Student: What is the starting design, and how does it sit on its target?

The target is a cytoplasmic protein: MQTFLPCPDFKKSLQALDYRRLGKQRVEAYQIIRAIKQGGGWRHHPAVKMWRGHVNALKLYYNLALEEWTSRGYKNRMRRMSIRGRIAYPTWFGNDKFHAAHRSNLLRKDQSYYSRFGWKEPPDLPYKWGQN

The binder is an 85-residue minibinder: MSKLDRIINLASLWYEANEFIDMVRKGRRLDPEEISFGPAAGSPEAKRLLRIVRTFNRTGDIAGSVAALEARRDALRAMIRRLEQ

Predicted starting complex, target first:
């Protein structure tokens, strides 16, 4: 369970994803939102901790993932989430090392697809869980 | 658990099955301790996937493990379609 943010922009990050990562992000973003709002055994997962206090930003990420999915011509059965109130972005968002680690992780997952972006990172950087 | 939550949990396992197929085809072992199914963890479907991964790590049988993973992936999709009716 993780989110992929290769860029300091949600829409650009989602536009970069291959179809498997993008499809999965819809599902995992939904699950993280549920864990933040309803608790349960997953509330201590690093993916939940990195978005805690920023659920509206994660809802925006989720809604943009659905938009990118349908713009590619895929069927979408997941509903958009309403966003009530201010969107506060997490403190790790926009950090160059954070986004570089995410690019490195994507290169490790599918080098043939992600090589198209000219990313210079080695594919072996540790995945970064943001801290808030 | 709502019907949507059940569909989402099955979909997460479907995506994990595809990831496991890709890794097994490359001959790469998957560390069961690093696999997280999130809210789908502990389900019968998650346990079936883990069993296949452990068998692959033990035997190195790529063809047999891919076939088993593909069968579970197809079963997961069928379960999702039934819930969506």
């Amino acid at each position: 369970m993780q989110t992929f943010l290769p860029c300091p922009d949600f829409k650009k990050s989602l536009q970069a994803l291959d179809y498997r990562r993008l499809g999965k992000q819809r599902v995992e973003a939904y699950q993280i939102i549920r864990a933040i709002k309803q608790g349960g055994g997953w509330r201590h997962h690093p993916a939940v901790k990195m978005w805690r206090g920023h659920v509206n930003a994660l809802k925006l990420y989720y809604n943009l993932a659905l938009e990118e999915w349908t713009s590619r011509g895929y069927k979408n059965r997941m509903r958009r989430m309403s966003i009530r109130g201010r969107i506060a972005y997490p403190t790790w968002f926009g950090n160059d090392k954070f986004h570089a680690a995410h690019r490195s992780n994507l290169l490790r997952k599918d080098q043939s697809y992600y090589s198209r972006f000219g990313w210079k990172e080695p594919p072996d950087l540790p995945y970064k869980w943001g801290q808030n | 658990m709502s019907k949507l939550d059940r569909i989402i949990n099955l979909a997460s396992l479907w995506y994990e099955a595809n990831e496991f197929i890709d890794m097994v085809r490359k001959g790469r072992r998957l560390d069961p301790e690093e696999i997280s199914f999130g809210p789908a963890a502990g389900s019968p479907e998650a346990k079936r996937l883990l069993r296949i991964v452990r068998t692959f790590n033990r035997t190195g049988d790529i063809a047999g493990s891919v076939a088993a993973l593909e069968a579970r992936r197809d079963a997961l999709r069928a379960m999702i379609r039934r819930l969506e009716q």

Tutor: The binder's first helix provides most of the contacts. Leu4 and Ile8 lie against the target's Tyr30, and Tyr15 against its Gly23, Lys24 and Val27. Asp5, Glu16, Glu19 and Asp22 pair with the target's Arg34, Lys24, Arg21 and Arg20, respectively. A binder loop reaches target Trp42, and Glu84 in the fourth helix meets target Arg77. All structures and outcomes here are computed, so experiments might tell a different story.

Student: Take Lys47Arg first. The binder's Lys47, in the third helix, has no lasting contact with the target.

Tutor: It is predicted to be neutral. Arginine keeps the charge and finds no partner either, so the starting design remains the current lead.

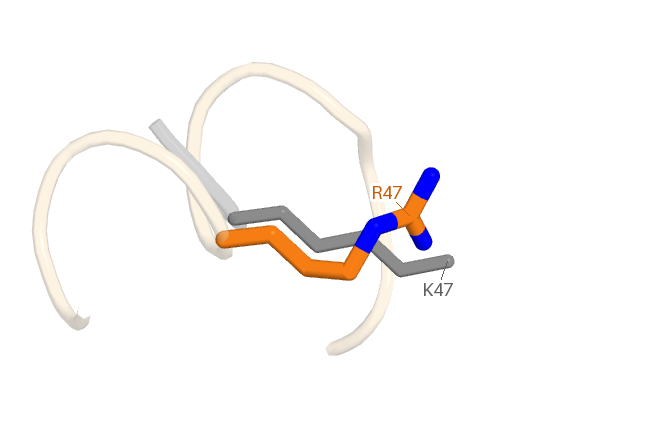
Lys47Arg, with no target residue near enough to draw; close-ups show old side chains in gray, new ones in orange and target residues in blue. The close-ups each come from a single predicted structure, whose polar contacts are dashed; some don't hold up in repeat predictions, and the text doesn't count them.

Student: What about Gly38Trp? This loop glycine makes a backbone hydrogen bond to target Trp42.

Tutor: The replacement is predicted to boost binding and joins the current lead. The tryptophan rests against target Met1, and binder Glu34 gains a hydrogen bond to that residue's backbone. The added nonpolar surface may outweigh contacts lost at binder Leu4 and Pro39.

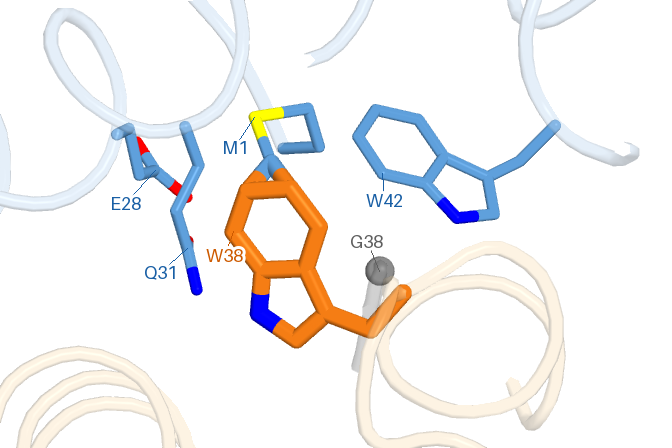
Gly38Trp beside target Met1, Glu28, Gln31 and Trp42.

Student: And Asp22Glu + Glu34Met + Phe37Leu? The old residues pair with target Arg20, bond to its Met1 backbone and lean on its His45, respectively.

Tutor: This mutant is strongly disfavored by the calculation. No reliable binding arrangement emerges, and with three contacts disturbed together, the cause is unresolved.

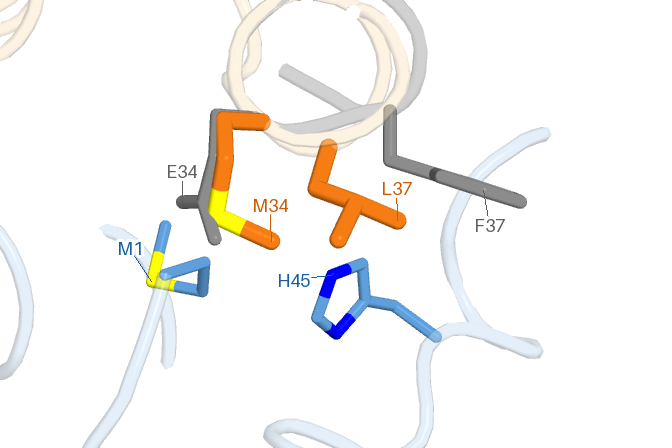
Phe37Leu and Glu34Met overlaid on the lead's pose, near target Met1 and His45.

Student: How does Glu16Tyr + Lys26Glu + Phe37Leu fare? Glu16 pairs with target Lys24 but sits near the like-charged Glu28. Lys26 grazes target Lys109, and Phe37 touches target His45.

Tutor: It is predicted to bind more weakly. Tyr16 lies against target Lys24 and hydrogen-bonds to its Glu28 and Met1 backbone. Binder Glu26 has no partner, while Leu37 makes a backbone bond to target His45. The new bonds may not repay the loss of Glu16's salt bridge and Phe37's ring.

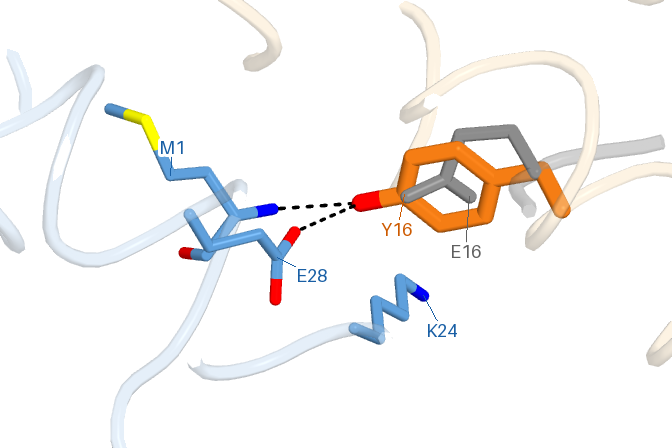
Glu16Tyr among target Met1, Lys24 and Glu28.

Student: Consider Glu16Phe + Phe37Gln + Pro39Ala. Besides the Glu16 and Phe37 contacts, this involves Pro39, which rests on target Trp42.

Tutor: The set is predicted to diminish binding sharply. Phe16 lies on target Lys24 without pairing with its charge, Gln37 hydrogen-bonds to target His45, and Ala39 loses contact. Binder Trp38 also leaves target Met1, so weaker loop packing is a plausible contributor.

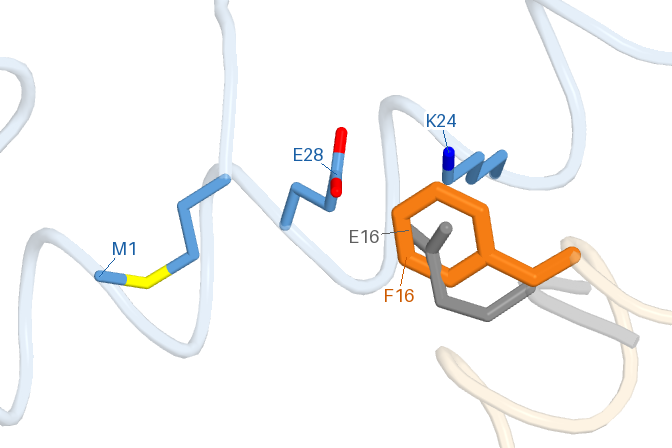
Glu16Phe near target Met1, Lys24 and Glu28.

Student: What happens with Glu16Ser + Trp38Leu, involving the salt bridge to target Lys24 and the ring against target Met1?

Tutor: The pair is predicted to be highly deleterious. Ser16 makes only a hydrogen bond to Lys24, and Leu38 just brushes the target's Met1, Glu28 and Trp42. Either loss could matter, even though other binder glutamates now pair with Lys24.

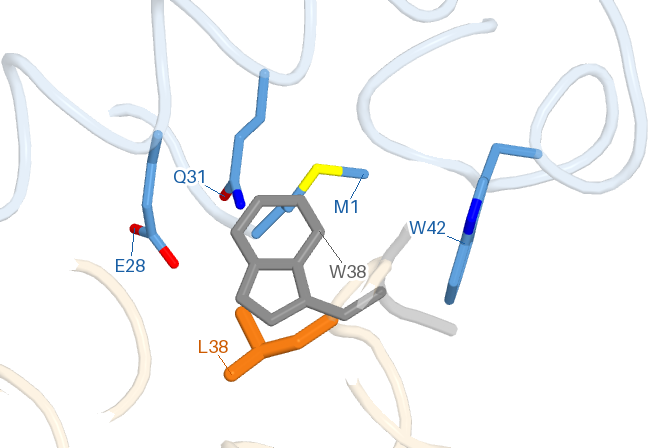
Trp38Leu with target Met1, Glu28, Gln31 and Trp42.

Student: And Leu4Phe + Met23Glu, both in the first helix? Leu4 now only skims target Tyr30 and Arg77, and Met23 has no steady partner.

Tutor: This mutant is predicted to bind more tightly and becomes the current lead. Phe4 settles against target Tyr30 and Met78, where a larger ring probably fills the nonpolar patch better. Glu23 makes no steady contact, though its charge may suit this basic surface. Binder Glu19 also trades target Arg20 for Lys109, and binder Arg28 packs against target Arg108. Neither replacement can claim the gain alone.

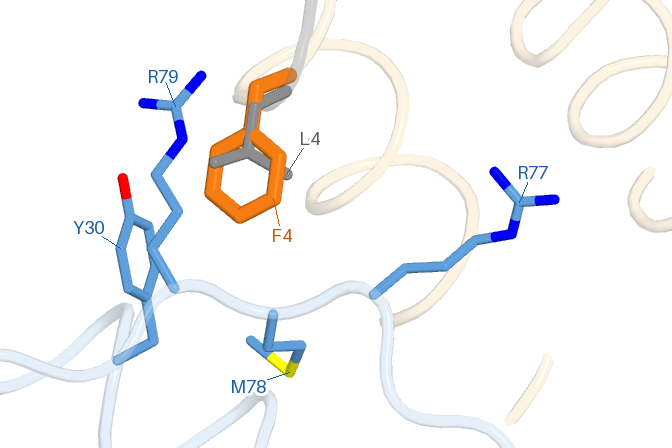
Leu4Phe beside target Tyr30, Arg77, Met78 and Arg79.

Student: What of Tyr15Arg + Phe37Met + Trp38Tyr? Tyr15 covers target Gly23, Lys24 and Val27, hydrogen-bonding to Arg26 and the Gly23 backbone. Phe37 touches target His45, and Trp38 now lies on target Trp42.

Tutor: The calculation disfavors it heavily and gives no trustworthy pose. Arginine near the target's Lys24 and Arg26 could be repelled, but the loop replacements may contribute too.

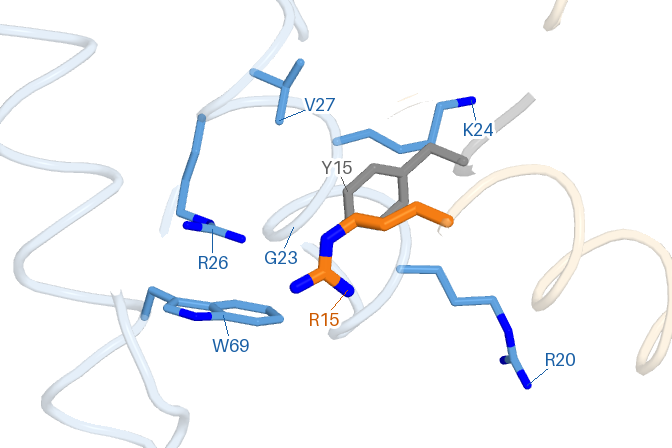
Tyr15Arg near target Gly23, Lys24, Arg26 and Val27.

Student: How about Glu19Ser? The glutamate bridges target Arg21 and Lys109 and lies along target Lys24.

Tutor: It is predicted to diminish binding greatly. Serine holds none of those partners, and contacts at binder Tyr15, Arg28 and Phe37 also slip. This single replacement suggests that the basic cluster needs a negative charge with enough reach.

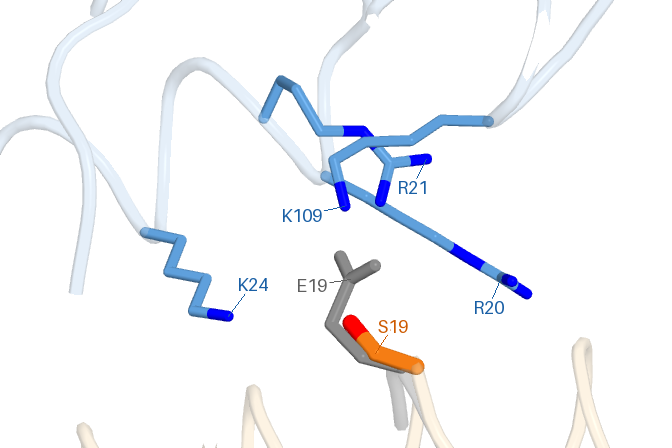
Glu19Ser among target Arg20, Arg21, Lys24 and Lys109.

Student: And Asp31Asn + Phe37Tyr? Asp31 sits in a loop without a steady target contact, while Phe37 leans on target His45.

Tutor: The pair is predicted to be neutral, so the current lead stands. Asn31 stays unengaged, and Tyr37 touches target His45 and Pro46. Tyrosine apparently does much the same job as phenylalanine here.

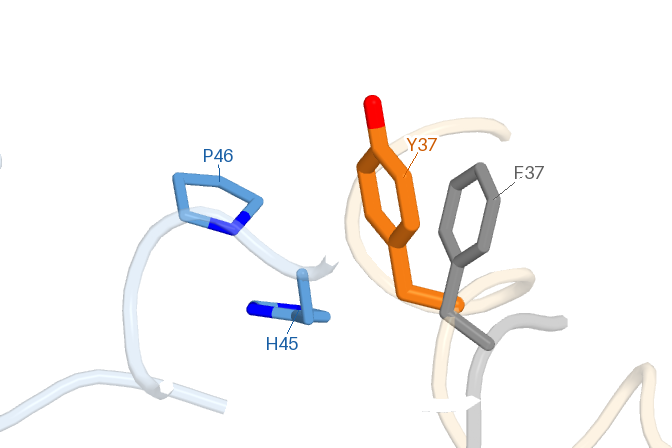
Phe37Tyr beside target His45 and Pro46.

Student: Take Ile8Glu + Glu16Gln + Glu84Pro. Ile8 nestles against target Tyr30 and Met78, while the glutamates pair with target Lys24 and Arg77.

Tutor: This mutant is predicted to bind far more weakly, and in a different pose. Glu8 pairs with target Arg26, Gln16 has no partner, and Pro84 makes a backbone bond to target Arg20. Putting a charge on a nonpolar patch while removing two salt bridges probably undermines the original fit.

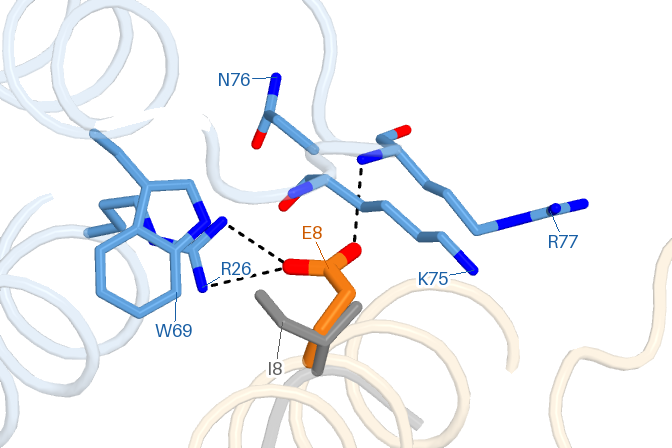
Ile8Glu with the binders superimposed, near target Arg26, Lys75, Asn76 and Arg77.

Student: What about Asn9Trp + Glu19Trp + Arg28Trp? Asn9 lightly touches target Gln31 and Arg34, Glu19 engages the basic cluster, and Arg28 lies against target Arg108 and bonds to its backbone.

Tutor: The combination is predicted to be severely deleterious, with no dependable pose. Losing Glu19's charge fits the serine result, although three bulky rings could also crowd the interface.

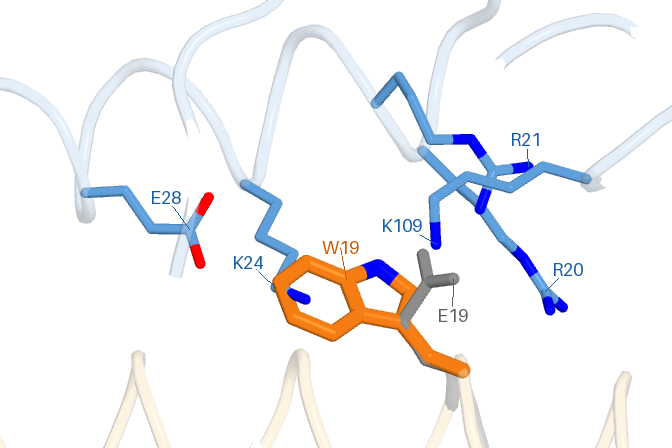
Glu19Trp overlaid on the lead's pose, near target Arg20, Arg21, Lys24 and Lys109.

Student: And Glu16Gly + Glu84Asp, at the salt bridges to target Lys24 and Arg77?

Tutor: This pair is disfavored by the calculation. Gly16 makes no contact, while Asp84 keeps the bridge to Arg77 but no longer packs against it. Glycine also tends to destabilize helices, which may add to the cost.

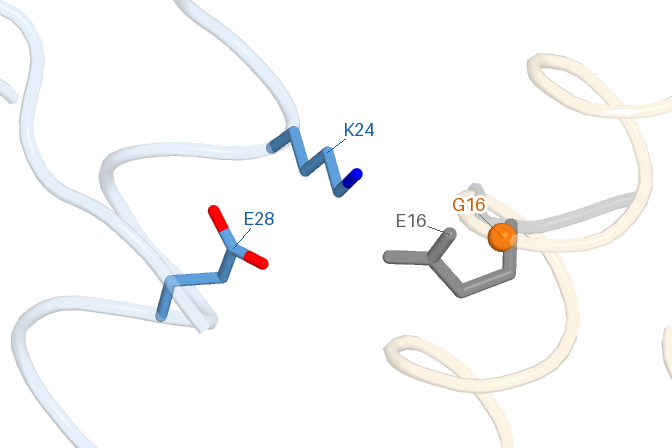
Glu16Gly near target Lys24 and Glu28.

Student: How does Tyr15Asn + Glu19Lys + Glu84Gln do? These positions contact the target's Gly23 to Val27 stretch, its basic cluster and its Arg77.

Tutor: It is predicted to bind much more weakly, and its placement is uncertain. Lys19 would bring positive charge to a positive patch, and the ring at 15 and the charge at 84 disappear too. Any of these could be responsible.

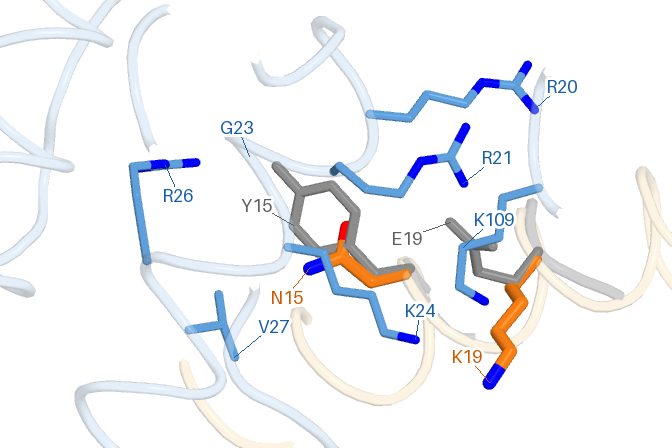
Tyr15Asn and Glu19Lys overlaid on the lead's pose, near target Arg21, Lys24, Arg26, Val27 and Lys109.

Student: What does Tyr15Asp do, where the ring covers target Gly23, Lys24 and Val27 and its hydroxyl can bond to Arg26?

Tutor: Alone, it is predicted to diminish binding drastically, leaving no credible pose. Negative charge is evidently not enough, even beside basic residues. Together with the arginine and asparagine mutants, this suggests a need for tyrosine's broad ring and hydrogen bonding.

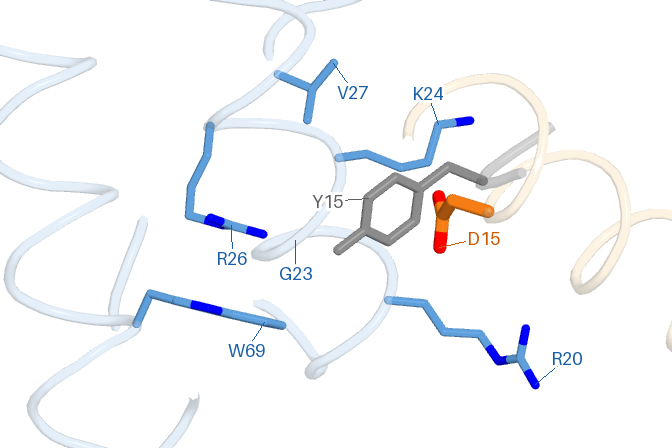
Tyr15Asp near target Gly23, Lys24, Arg26 and Val27.

Student: Consider Phe4Asp + Glu16Met + Glu84Asp. Phe4 rests on target Tyr30 and Met78, and the glutamates pair with target Lys24 and Arg77.

Tutor: The calculation strongly disfavors this mutant. Asp4 and Asp84 both pair with Arg77, while Met16 finds no partner. The extra salt bridge seems a poor exchange for the aromatic packing and Glu16's charge.

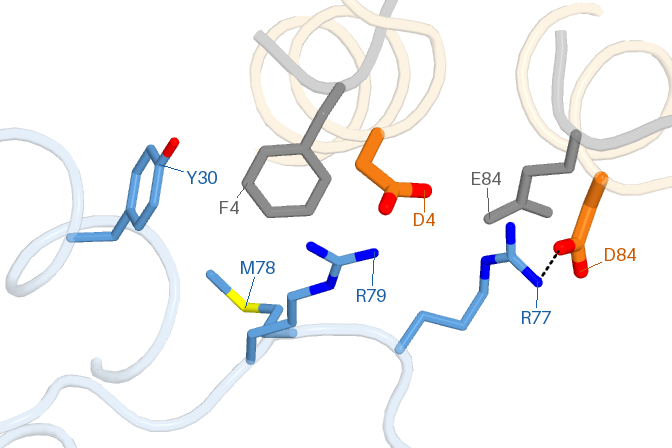
Phe4Asp and Glu84Asp near target Tyr30, Arg77 and Met78.

Student: And Phe4Tyr + Glu34Val + Glu84Gln? Phe4 and Glu84 have those same partners, and Glu34, in the second helix, only brushes target Met1.

Tutor: It is predicted to be very deleterious, and the binder sits differently. Tyr4 and Gln84 lose contact, while Val34 meets target Val27. A hydroxyl may not suit the nonpolar patch, but the other replacements could equally drive the shift.

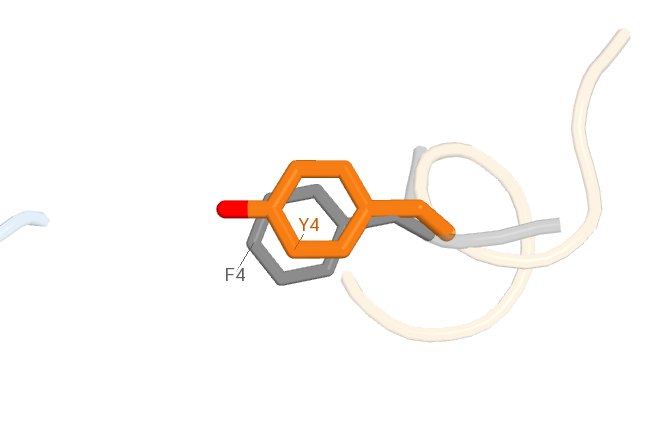
Phe4Tyr with the binders superimposed and no target residue near enough to draw.

Student: What about Phe37Tyr + Trp38Gly + Leu49Ile? Phe37 touches target His45, Trp38 lies on target Trp42, and Leu49, in the third helix, has no steady target contact.

Tutor: This mutant is predicted to boost binding and becomes the current lead. Tyr37 packs against target Trp42 and His45 and hydrogen-bonds to the His45 backbone. Gly38 hardly touches Trp42, Ile49 stays unengaged, and binder Pro39 reaches target Met1. Tyr37 belonged to a neutral mutant when Trp38 was present, so glycine may give it room to settle, though no replacement is isolated.

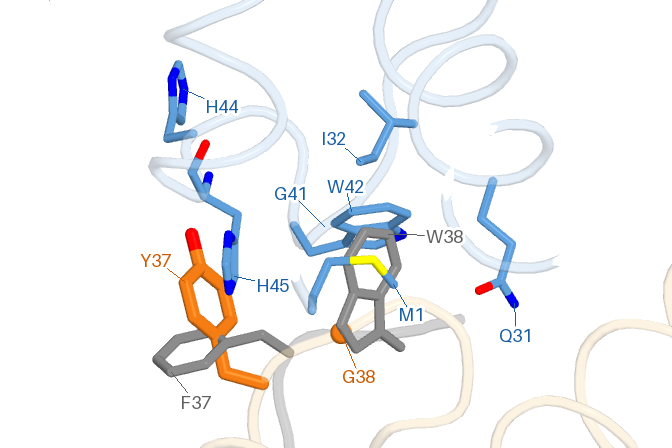
Phe37Tyr and Trp38Gly near target Met1, Gln31, Trp42 and His45.

Student: Which design is best overall?

Tutor: That last mutant, which is predicted to bind far more tightly than the start, with a confidently modelled interface. It carries Leu4Phe + Met23Glu + Phe37Tyr + Leu49Ile, with glycine restored at 38. Its Glu23 now pairs with target Arg108.

The final sequence is: MSKFDRIINLASLWYEANEFIDEVRKGRRLDPEEISYGPAAGSPEAKRILRIVRTFNRTGDIAGSVAALEARRDALRAMIRRLEQ

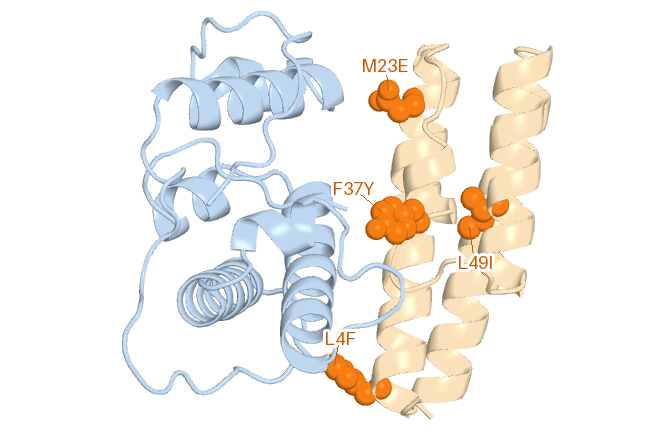
The final complex, with the target pale blue, the binder pale orange and side chains that differ from the start as orange spheres.

Student: So what does this target want from a binder?

Tutor: The predictions favor a first helix combining nonpolar packing with well-placed acids. The clearest needs are Tyr15 over the target's Gly23 to Val27 stretch and Glu19 between its Arg21 and Lys109. Evidence from combined replacements supports Phe4 and Ile8 against target Tyr30 and Met78, and glutamates at 16 and 84 for target Lys24 and Arg77. Binder Asp5, Asp22 and Glu23 supply further salt bridges.

In the loop, the calculation favors an aromatic residue at 37 and proline at 39 near target Trp42 and His45, while the preference at 38 seems to depend on its neighbors. It disfavors mutants that put charges at 4, 8 or 15, or remove the negative charge at 16 or 19.